# Designing an antibody Fv against a Phycisphaerales DNA-binding protein

Target, a DNA-binding protein from Phycisphaerales or one domain of it: MSSTSLGGPIPAESFARQVAEQALAEFLRRGVISPEFLDTSSAATYLGMSRQWLEIARHKGEGPPYTKLSDAKGGAVRYRRSDLDAFMAERRVGGARR

Starting Fv, numbered sequentially along its heavy (H:) and light (L:) chains: VH: QVQLVESGGGLVQPGGSLRLSCAASGLPISELVLNWVRQAPGKGLEWVSVIVLGGYTFYADSVKGRFTISRHNSKNTLYLEMNSLRPEDTAVYYCARSDSDKGAGMDVWGQGTTVTVSS VL: DIQLTQSPSSLSASVGDRVTITCQASQDIYKFLNWYQQKPGKAPKLLIYDASTLHTGVPSRFSASGSGTDFTFTISSLQPEDIATYYCQHLFKFPGDGYTFGGGTKVEIK

Predicted complex (target, then binder):
Amino acid sequence: MSSTSLGGPIPAESFARQVAEQALAEFLRRGVISPEFLDTSSAATYLGMSRQWLEIARHKGEGPPYTKLSDAKGGAVRYRRSDLDAFMAERRVGGARR
Amino acid sequence: QVQLVESGGGLVQPGGSLRLSCAASGLPISELVLNWVRQAPGKGLEWVSVIVLGGYTFYADSVKGRFTISRHNSKNTLYLEMNSLRPEDTAVYYCARSDSDKGAGMDVWGQGTTVTVSS
Amino acid sequence: DIQLTQSPSSLSASVGDRVTITCQASQDIYKFLNWYQQKPGKAPKLLIYDASTLHTGVPSRFSASGSGTDFTFTISSLQPEDIATYYCQHLFKFPGDGYTFGGGTKVEIK
């Protein structure tokens, strides 16, 4: 099957994802605490890297995905723990033997 | 406040095995990023291994496949299982805590434990 | 792999002298470099992180600078208690590529 429809409207999946991302950002902005989401310092600790390393990776468009809590430049971000795990799994070298 | 104490070093023959321990106190080991760093007699520091919060582990090329880092949360203890030991593995072995807010710098160190691999 | 080359490998200086140690990285590591002091028979001690930030409790005679590939560590006025080996360490690569220490610089009093 070819990719999504040629020249057609935006797929419903893309629209649904955009709506879900906005809802998540609003949920987190209200200050609801969840162990699944980490700030930059906690995410860096989780990865074993410095906080500055992760900040620079974000600026360069590298590193794990994140959620902005506002549209403002330099606004707070959150990292989903499962995305940190996926990032680590892809980059793991010489991990534990199965 | 965080303190680290290594033990389990000793004399072992080439090809042998040894397990080092690093007892942590002051904080739960599950909250610590912990490294093994070694220093051969009269030589510099060599990073060996790290375990991070998600349980992911990383190793220097010189020890991959022979050494295994692990932790036991209820014992608050870090381990380094060393197999297929070679004379060049002779060193003082330190455990050290990295802090992401201090450049991932190792700001807490144990006193070290000595491993000698010799016939 | 990223290599760190420290210079000099050793030096002798008088109390009160300015001491300068360099660390050169084989590729750009931005500011992801730390400095350690190791006194004889002791574990290393973190002095400086992120290329230039002094760790808490470290005397102000210690300083460092640099970014990219060239880094400098300075003791502005050498004291007898500063006899030690000094190491740089990069934190640029993800842990899987290893955290690499430089070869060390042994500092002695004349």

All structures here are modeled, so every effect on binding is a prediction rather than a measurement.

## Step 1

Problem: Before I put H:Ser100→Tyr on the order sheet, tell me: does it hurt binding?

Solution: Yes, predicted binding suffers badly. This CDR-H3 serine nestles against target residues Ala44, Thr45 and Ser50, hydrogen-bonds to Thr45, and pairs backbone to backbone with Arg51. The tyrosine variant finds no reliable pose, probably because the ring is too large. The starting design remains the baseline.

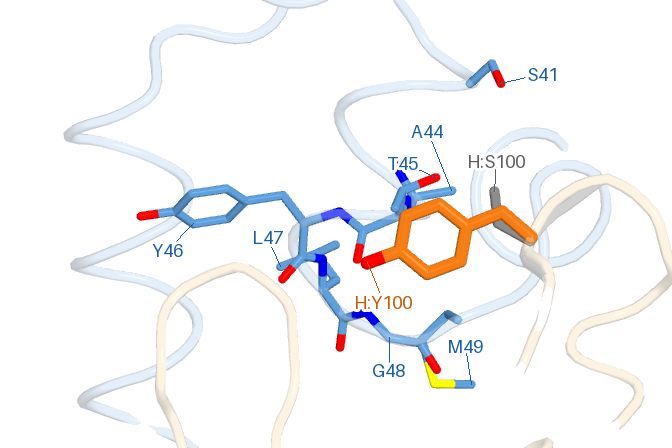
H:Ser100→Tyr overlaid on the earlier pose near Ala44 and Thr45, with the old side chain gray, the new one orange and target residues blue. Here and below, any dashes link polar atoms that lie close in one sampled model; the text goes by what most predictions agree on, which may be fewer bonds.

## Step 2

Problem: Does L:Leu91→Phe compromise recognition of the target?

Solution: Yes, recognition is predicted to weaken. The CDR-L3 leucine only grazes the target's Met49 and Trp53, and phenylalanine leaves the binding mode uncertain. Such light contact does not explain the loss, though the ring may crowd neighboring loops. Leucine stays.

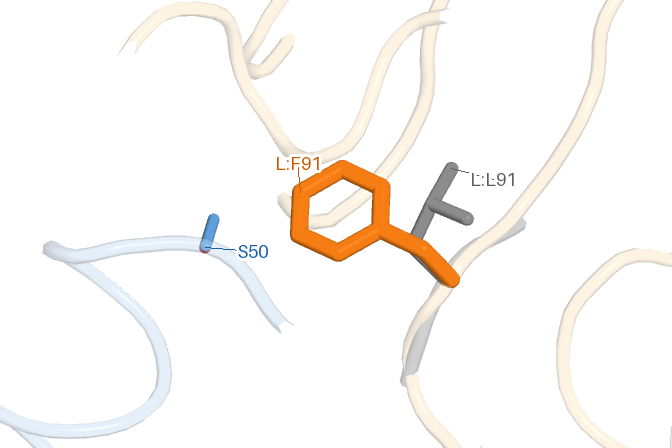
L:Leu91→Phe near target Ser50.

## Step 3

Problem: Suppose L:Tyr30→Asp + L:Phe94→Glu were present. Would this Fv become a poorer binder?

Solution: No, a better one in the model. In CDR-L1, L:Tyr30 touches and hydrogen-bonds to the target's Lys60, whereas aspartate forms a salt bridge with it. In CDR-L3, L:Phe94 lies against the target's Met49, Trp53, Phe87, Met88 and Arg91; glutamate keeps only Arg91, adding another salt bridge. Matching these positive charges plausibly outweighs the lost packing, though neither substitution is tested alone. Both enter the baseline.

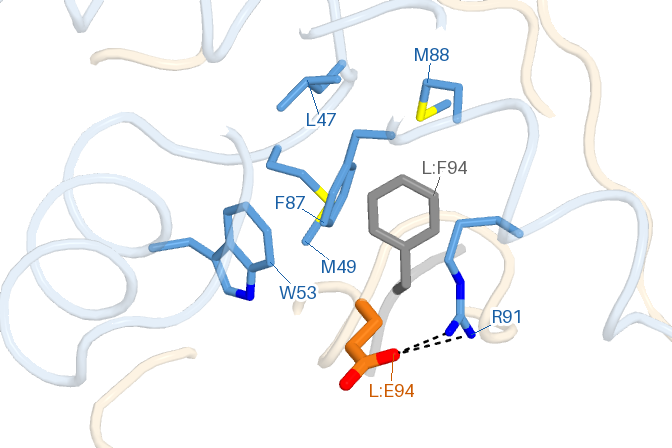
L:Phe94→Glu among target Met49, Trp53, Phe87, Met88 and Arg91.

## Step 4

Problem: Does H:Ser100→Gln improve binding to the target?

Solution: No, it makes predicted binding worse. Glutamine keeps Ala44, Thr45 and the Arg51 backbone bond, and reaches Met49, hydrogen-bonding to its backbone. H:Leu53 also gains a backbone bond to Thr45. However, serine's hydrogen bonds to Ser41 and Thr45 disappear, as does its contact with Ser50. A long side chain seems to fit poorly even when it finds new partners, and the baseline stands.

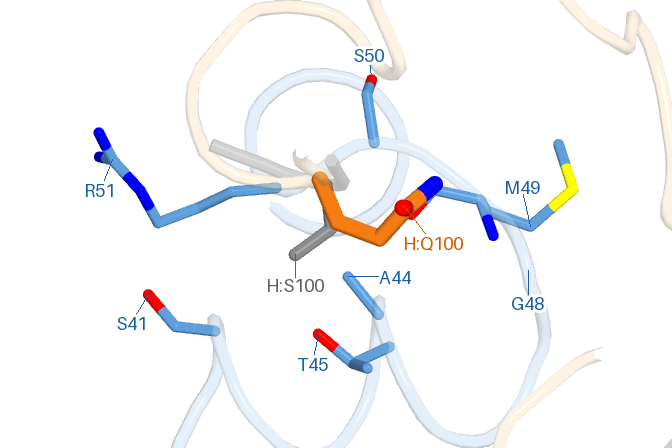
H:Ser100→Gln beside target Ala44, Thr45, Met49 and Arg51.

## Step 5

Problem: Before I order H:Val52→Phe + H:Tyr56→Ile + H:Ser100→Glu + L:Asp30→Asn, will they hurt binding?

Solution: Yes, severely, according to the model, which cannot place the Fv with confidence. In the baseline's CDR-H2, H:Val52 rests on the target's Leu47 and Gly48, while H:Tyr56 touches Met88 and hydrogen-bonds to Asp85. The variant removes that hydroxyl, enlarges H:52 and H:100, and neutralizes Lys60's partner. Any of these could contribute, and none is kept.

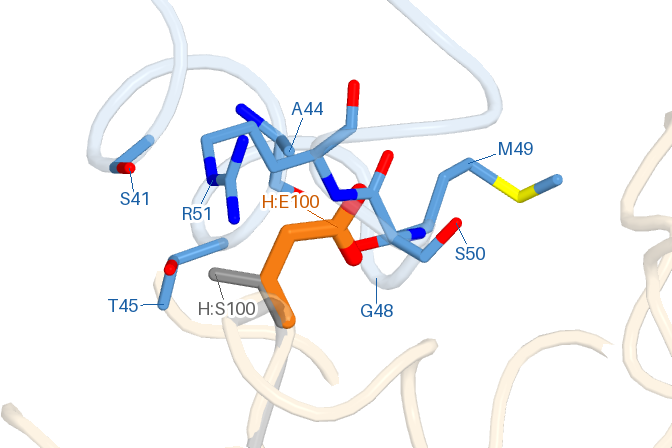
H:Ser100→Glu overlaid on the earlier pose near target Ala44, Thr45 and Arg51.

## Step 6

Problem: Does H:Ser100→Asn + L:Asp30→Gln compromise recognition?

Solution: Yes, predicted recognition falls sharply, with no dependable pose. Asparagine adds bulk where serine meets Ala44 and Thr45, and uncharged glutamine cannot form the salt bridge to Lys60. The two effects cannot be separated, and the baseline is unchanged.

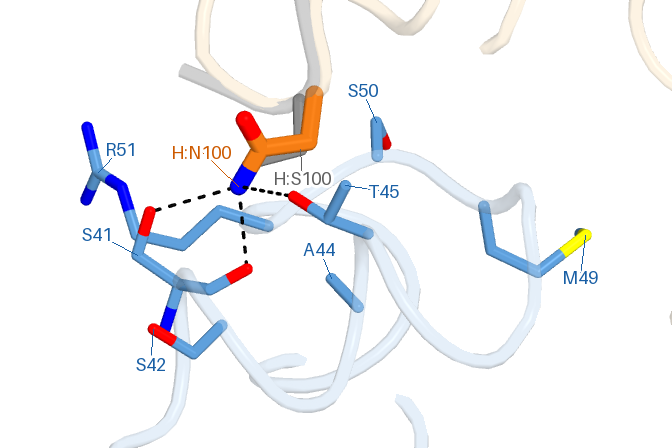
H:Ser100→Asn near target Ser41, Ala44, Thr45 and Arg51.

## Step 7

Problem: Suppose H:Tyr56→Phe + H:Ser100→Ala + H:Gly103→Leu + L:Pro95→Ile were present. Would the Fv bind more poorly?

Solution: Yes, far more poorly in the prediction, and no clear pose emerges. The first two substitutions remove hydrogen-bonding hydroxyls. Leucine adds bulk to CDR-H3 where glycine just brushes Ser50. In the baseline, L:Pro95 covers the target's Met49, Trp53, Phe87 and Met88, with a backbone hydrogen bond to Arg91. Replacing a glycine and a proline could reshape both loops, but no single cause is established. The set is dropped.

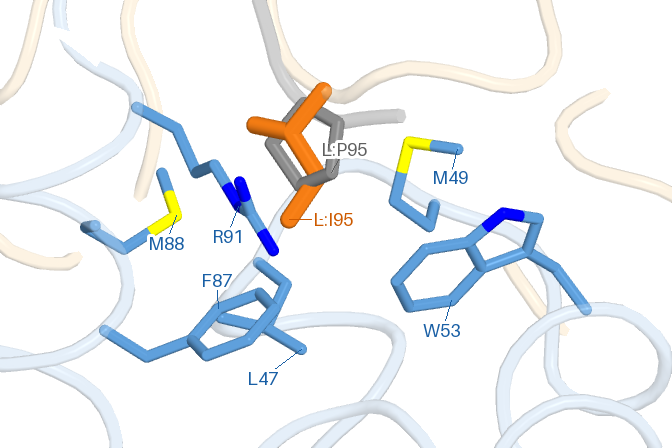
L:Pro95→Ile among target Met49, Trp53, Phe87 and Met88.

## Step 8

Problem: Does H:Val52→Asp + H:Asp101→Lys + L:Asp50→Ser + L:Leu91→Thr improve binding?

Solution: No, predicted binding is much worse, and the pose is unresolved. H:Asp101 hydrogen-bonds to the target's Ser41 and forms a salt bridge with Arg51, which would likely repel lysine. Aspartate at H:52 brings charge beside nonpolar Leu47. The light-chain changes shrink L:Asp50, which touches Gln52, and L:Leu91, now against Met49 and Ser50. With several plausible causes, none can be singled out. The baseline holds.

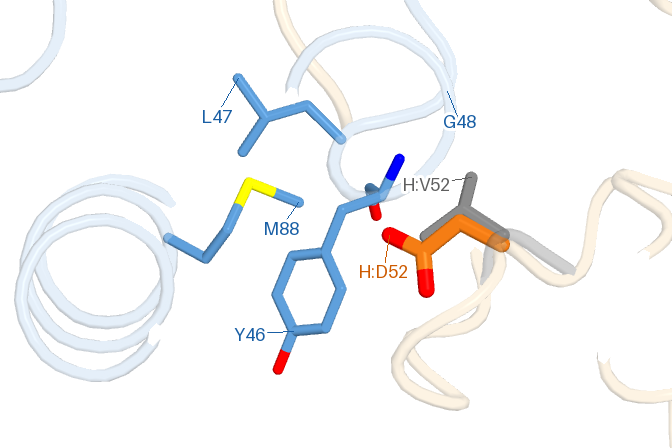
H:Val52→Asp overlaid on the earlier pose near target Tyr46, Leu47 and Gly48.

## Step 9

Problem: Before L:Phe92→Tyr goes on the order sheet, does it hurt binding?

Solution: No, it is predicted to be essentially neutral. This CDR-L3 phenylalanine leans on the target's Met49, which tyrosine only skims. The added hydroxyl finds no target partner, and the ring's contact seems to matter little. The baseline keeps phenylalanine.

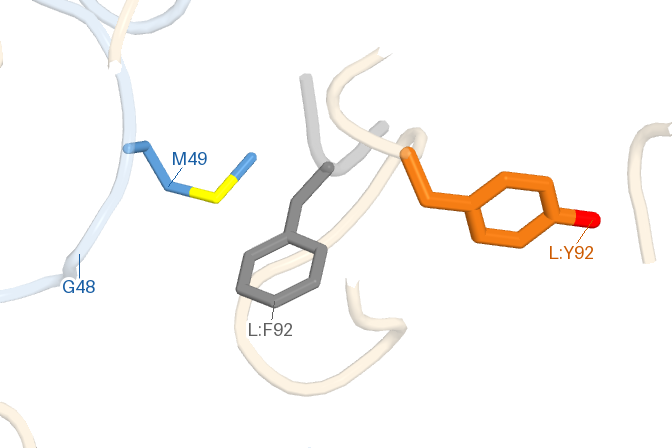
L:Phe92→Tyr near target Gly48 and Met49.

## Step 10

Problem: Does H:Gly54→Leu + H:Asp101→Asn + H:Ala104→Pro + L:Phe32→Arg compromise recognition?

Solution: Yes, heavily in the model, which settles on no convincing pose. In the baseline, H:Gly54 bonds backbone to backbone with Tyr46, H:Asp101 pairs with Arg51, H:Ala104 touches Ser50, and L:Phe32 lies on Gln52, Trp53 and Ile56. The variant constrains two loops, removes a salt bridge and puts charge on a largely hydrophobic patch. Their individual costs are unknown, and all are discarded.

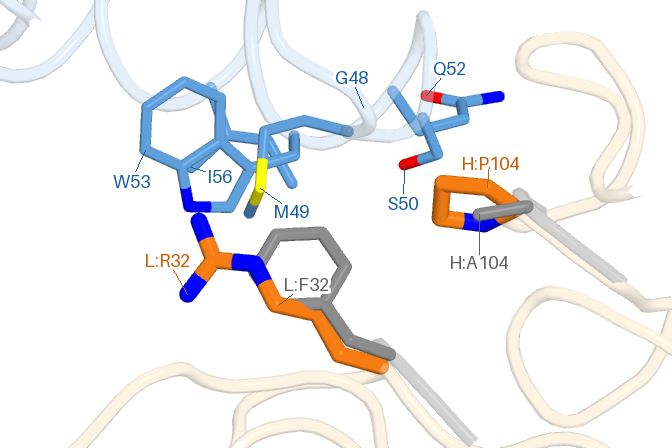
L:Phe32→Arg + H:Ala104→Pro overlaid on the earlier pose near target Ser50, Gln52, Trp53 and Ile56.

## Step 11

Problem: Suppose H:Tyr56→Phe + H:Ser100→Ala + H:Ala104→Gly + L:Phe92→Gly were present. Would this be a poorer binder?

Solution: Yes, it is expected to be much poorer, with no trustworthy pose. The hydroxyls at H:56 and H:100 go, along with the side chains touching Ser50 and Met49. The new glycines may also loosen both CDR3 loops, although this step cannot assign blame. Nothing carries forward.

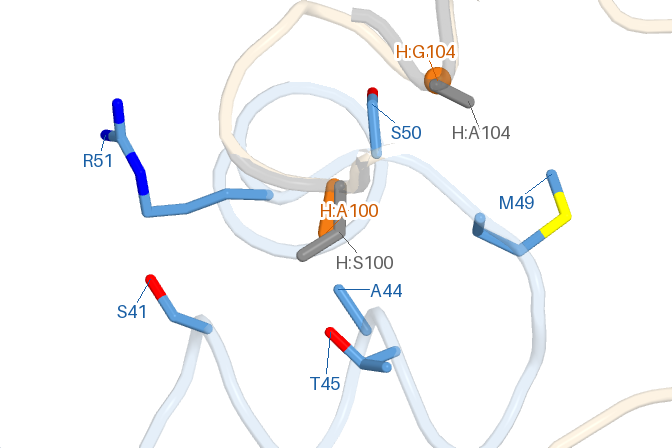
H:Ser100→Ala + H:Ala104→Gly overlaid on the earlier pose near target Thr45, Ser50 and Arg51.

## Step 12

Problem: Does H:Val52→Thr improve binding to the target?

Solution: Yes, predicted binding improves. Threonine has nearly valine's shape and preserves the contacts with Leu47 and Gly48, while adding a hydrogen bond to the backbone of Tyr46. Next door, H:Leu53 gains a backbone bond to Thr45. A hydroxyl without extra bulk or charge appears to suit this stretch of target backbone. H:Thr52 joins the baseline.

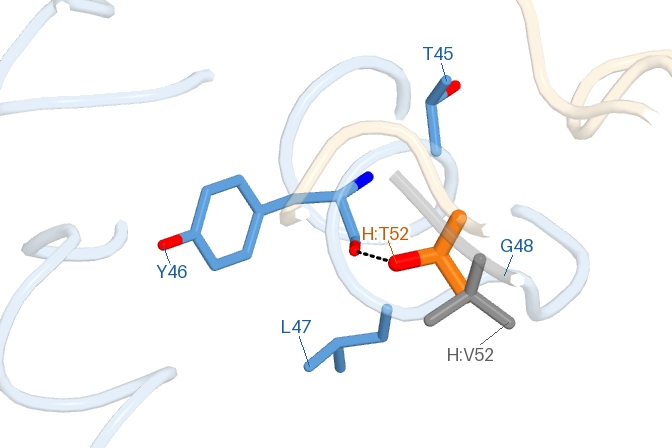
H:Val52→Thr beside target Thr45, Tyr46, Leu47 and Gly48.

## Step 13

Problem: Before I order H:Leu53→Val + H:Tyr56→Phe + H:Ser100→Ala + L:Phe32→Leu, tell me: do they hurt binding?

Solution: No, they are predicted to help. H:Val53 retains leucine's contacts with Thr45 and Tyr46, and L:Leu32 retains phenylalanine's with Gln52, Trp53 and Ile56. H:Phe56 loses the Asp85 hydrogen bond but now touches Tyr46 as well as Met88. H:Ala100 gives up Ser50 and the bonds to Ser41 and Thr45, yet still fits against Ala44 and Thr45 and holds the Arg51 backbone. L:Asp30 additionally reaches Ile56.

Compact nonpolar side chains may fit more comfortably, but the gain belongs to the whole set, which becomes the baseline. Since H:Phe56 and H:Ala100 also appear in steps 7 and 11, those losses probably reflect the accompanying substitutions or the absence of H:Thr52.

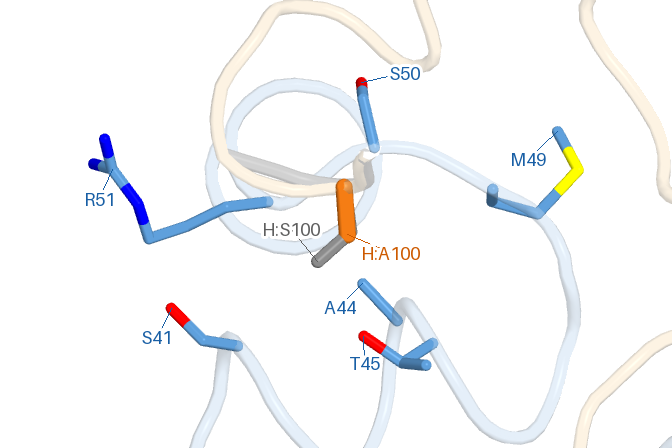
H:Ser100→Ala beside target Ala44, Thr45 and Arg51.

## Step 14

Problem: Does H:Val53→Leu + H:Ala100→Gly + L:Leu91→Ala + L:Pro95→Ala compromise recognition?

Solution: Yes, modeled recognition declines. H:Leu53 still touches Thr45 and Tyr46 but loses its backbone bond. H:Gly100 keeps only the Arg51 backbone bond, L:Ala91 lets go of Met49 and Ser50, and L:Ala95 holds Phe87 and Met88 but not Met49 or Trp53. The combined loss of packing is a likely cause, and the baseline is retained.

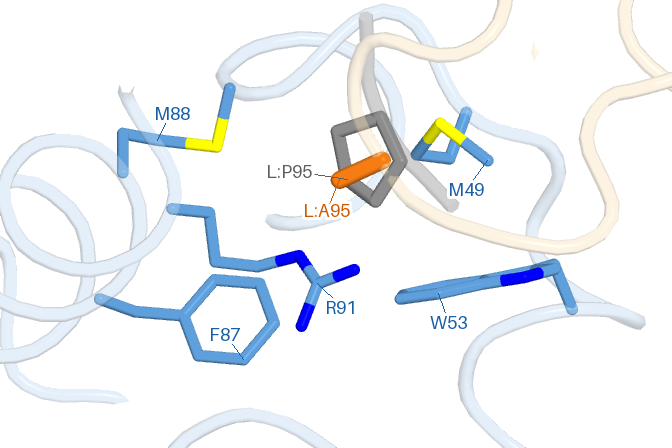
L:Pro95→Ala among target Met49, Trp53, Phe87 and Met88.

## Step 15

Problem: Suppose H:Gly54→Met were present. Would the Fv become a poorer binder?

Solution: Yes, a far poorer one by prediction. Methionine keeps glycine's backbone bond to Tyr46 and packs against Tyr46, Asp85 and Met88. H:Phe56 also reaches the target's Arg92, and L:Phe92 reaches Met49. However, H:Thr52 and H:Phe56 both lose Tyr46, and L:Leu91 loses Met49. The added side chain seems to disturb the seating of CDR-H2, so glycine stays.

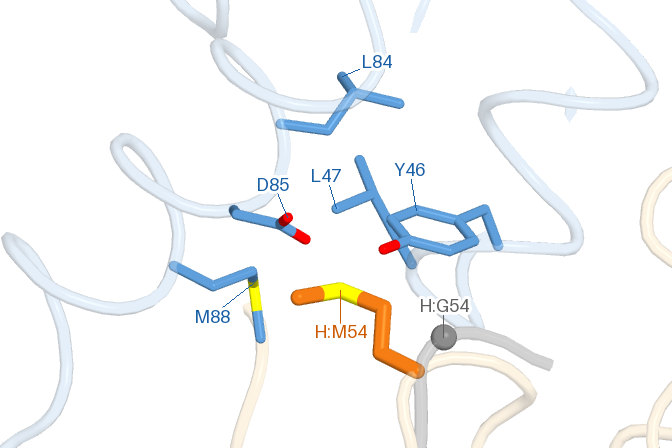
H:Gly54→Met near target Tyr46, Asp85 and Met88.

## What this target wants

The best design comes from step 13, carries the substitutions of steps 3, 12 and 13, and is predicted to bind far better than the start.

Final Fv: VH: QVQLVESGGGLVQPGGSLRLSCAASGLPISELVLNWVRQAPGKGLEWVSVITVGGFTFYADSVKGRFTISRHNSKNTLYLEMNSLRPEDTAVYYCARSDADKGAGMDVWGQGTTVTVSS VL: DIQLTQSPSSLSASVGDRVTITCQASQDIDKLLNWYQQKPGKAPKLLIYDASTLHTGVPSRFSASGSGTDFTFTISSLQPEDIATYYCQHLFKEPGDGYTFGGGTKVEIK

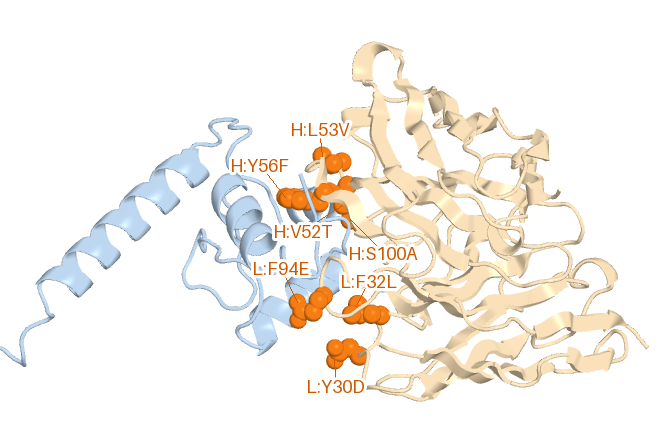
The final complex, with the target pale blue, the binder pale orange and side chains that differ from the start as orange spheres.

The predictions favor a close fit along the target's Ala44 to Arg51. That means threonine at H:52, valine at H:53 and glycine at H:54, bonding to the backbone of Thr45 and Tyr46, with alanine or serine at H:100. H:Val33 and L:Tyr99 also contact this stretch, though neither is varied.

They also favor acidic residues facing the target's positive charges: L:Asp30 at Lys60, L:Glu94 at Arg91 and H:Asp101 at Arg51. Nonpolar side chains cover the hydrophobic surface, with L:Leu32 on Trp53 and Ile56, L:Leu91 on Met49, L:Pro95 on Met49, Trp53, Phe87 and Met88, and H:Phe56 and H:Phe58 on Met88. Much of this evidence comes from grouped substitutions.

The clearest predicted penalties come from added bulk at H:54, H:100 and L:91. Combinations that remove a salt bridge or cut packing residues down to glycine also fare poorly, so the models favor avoiding both.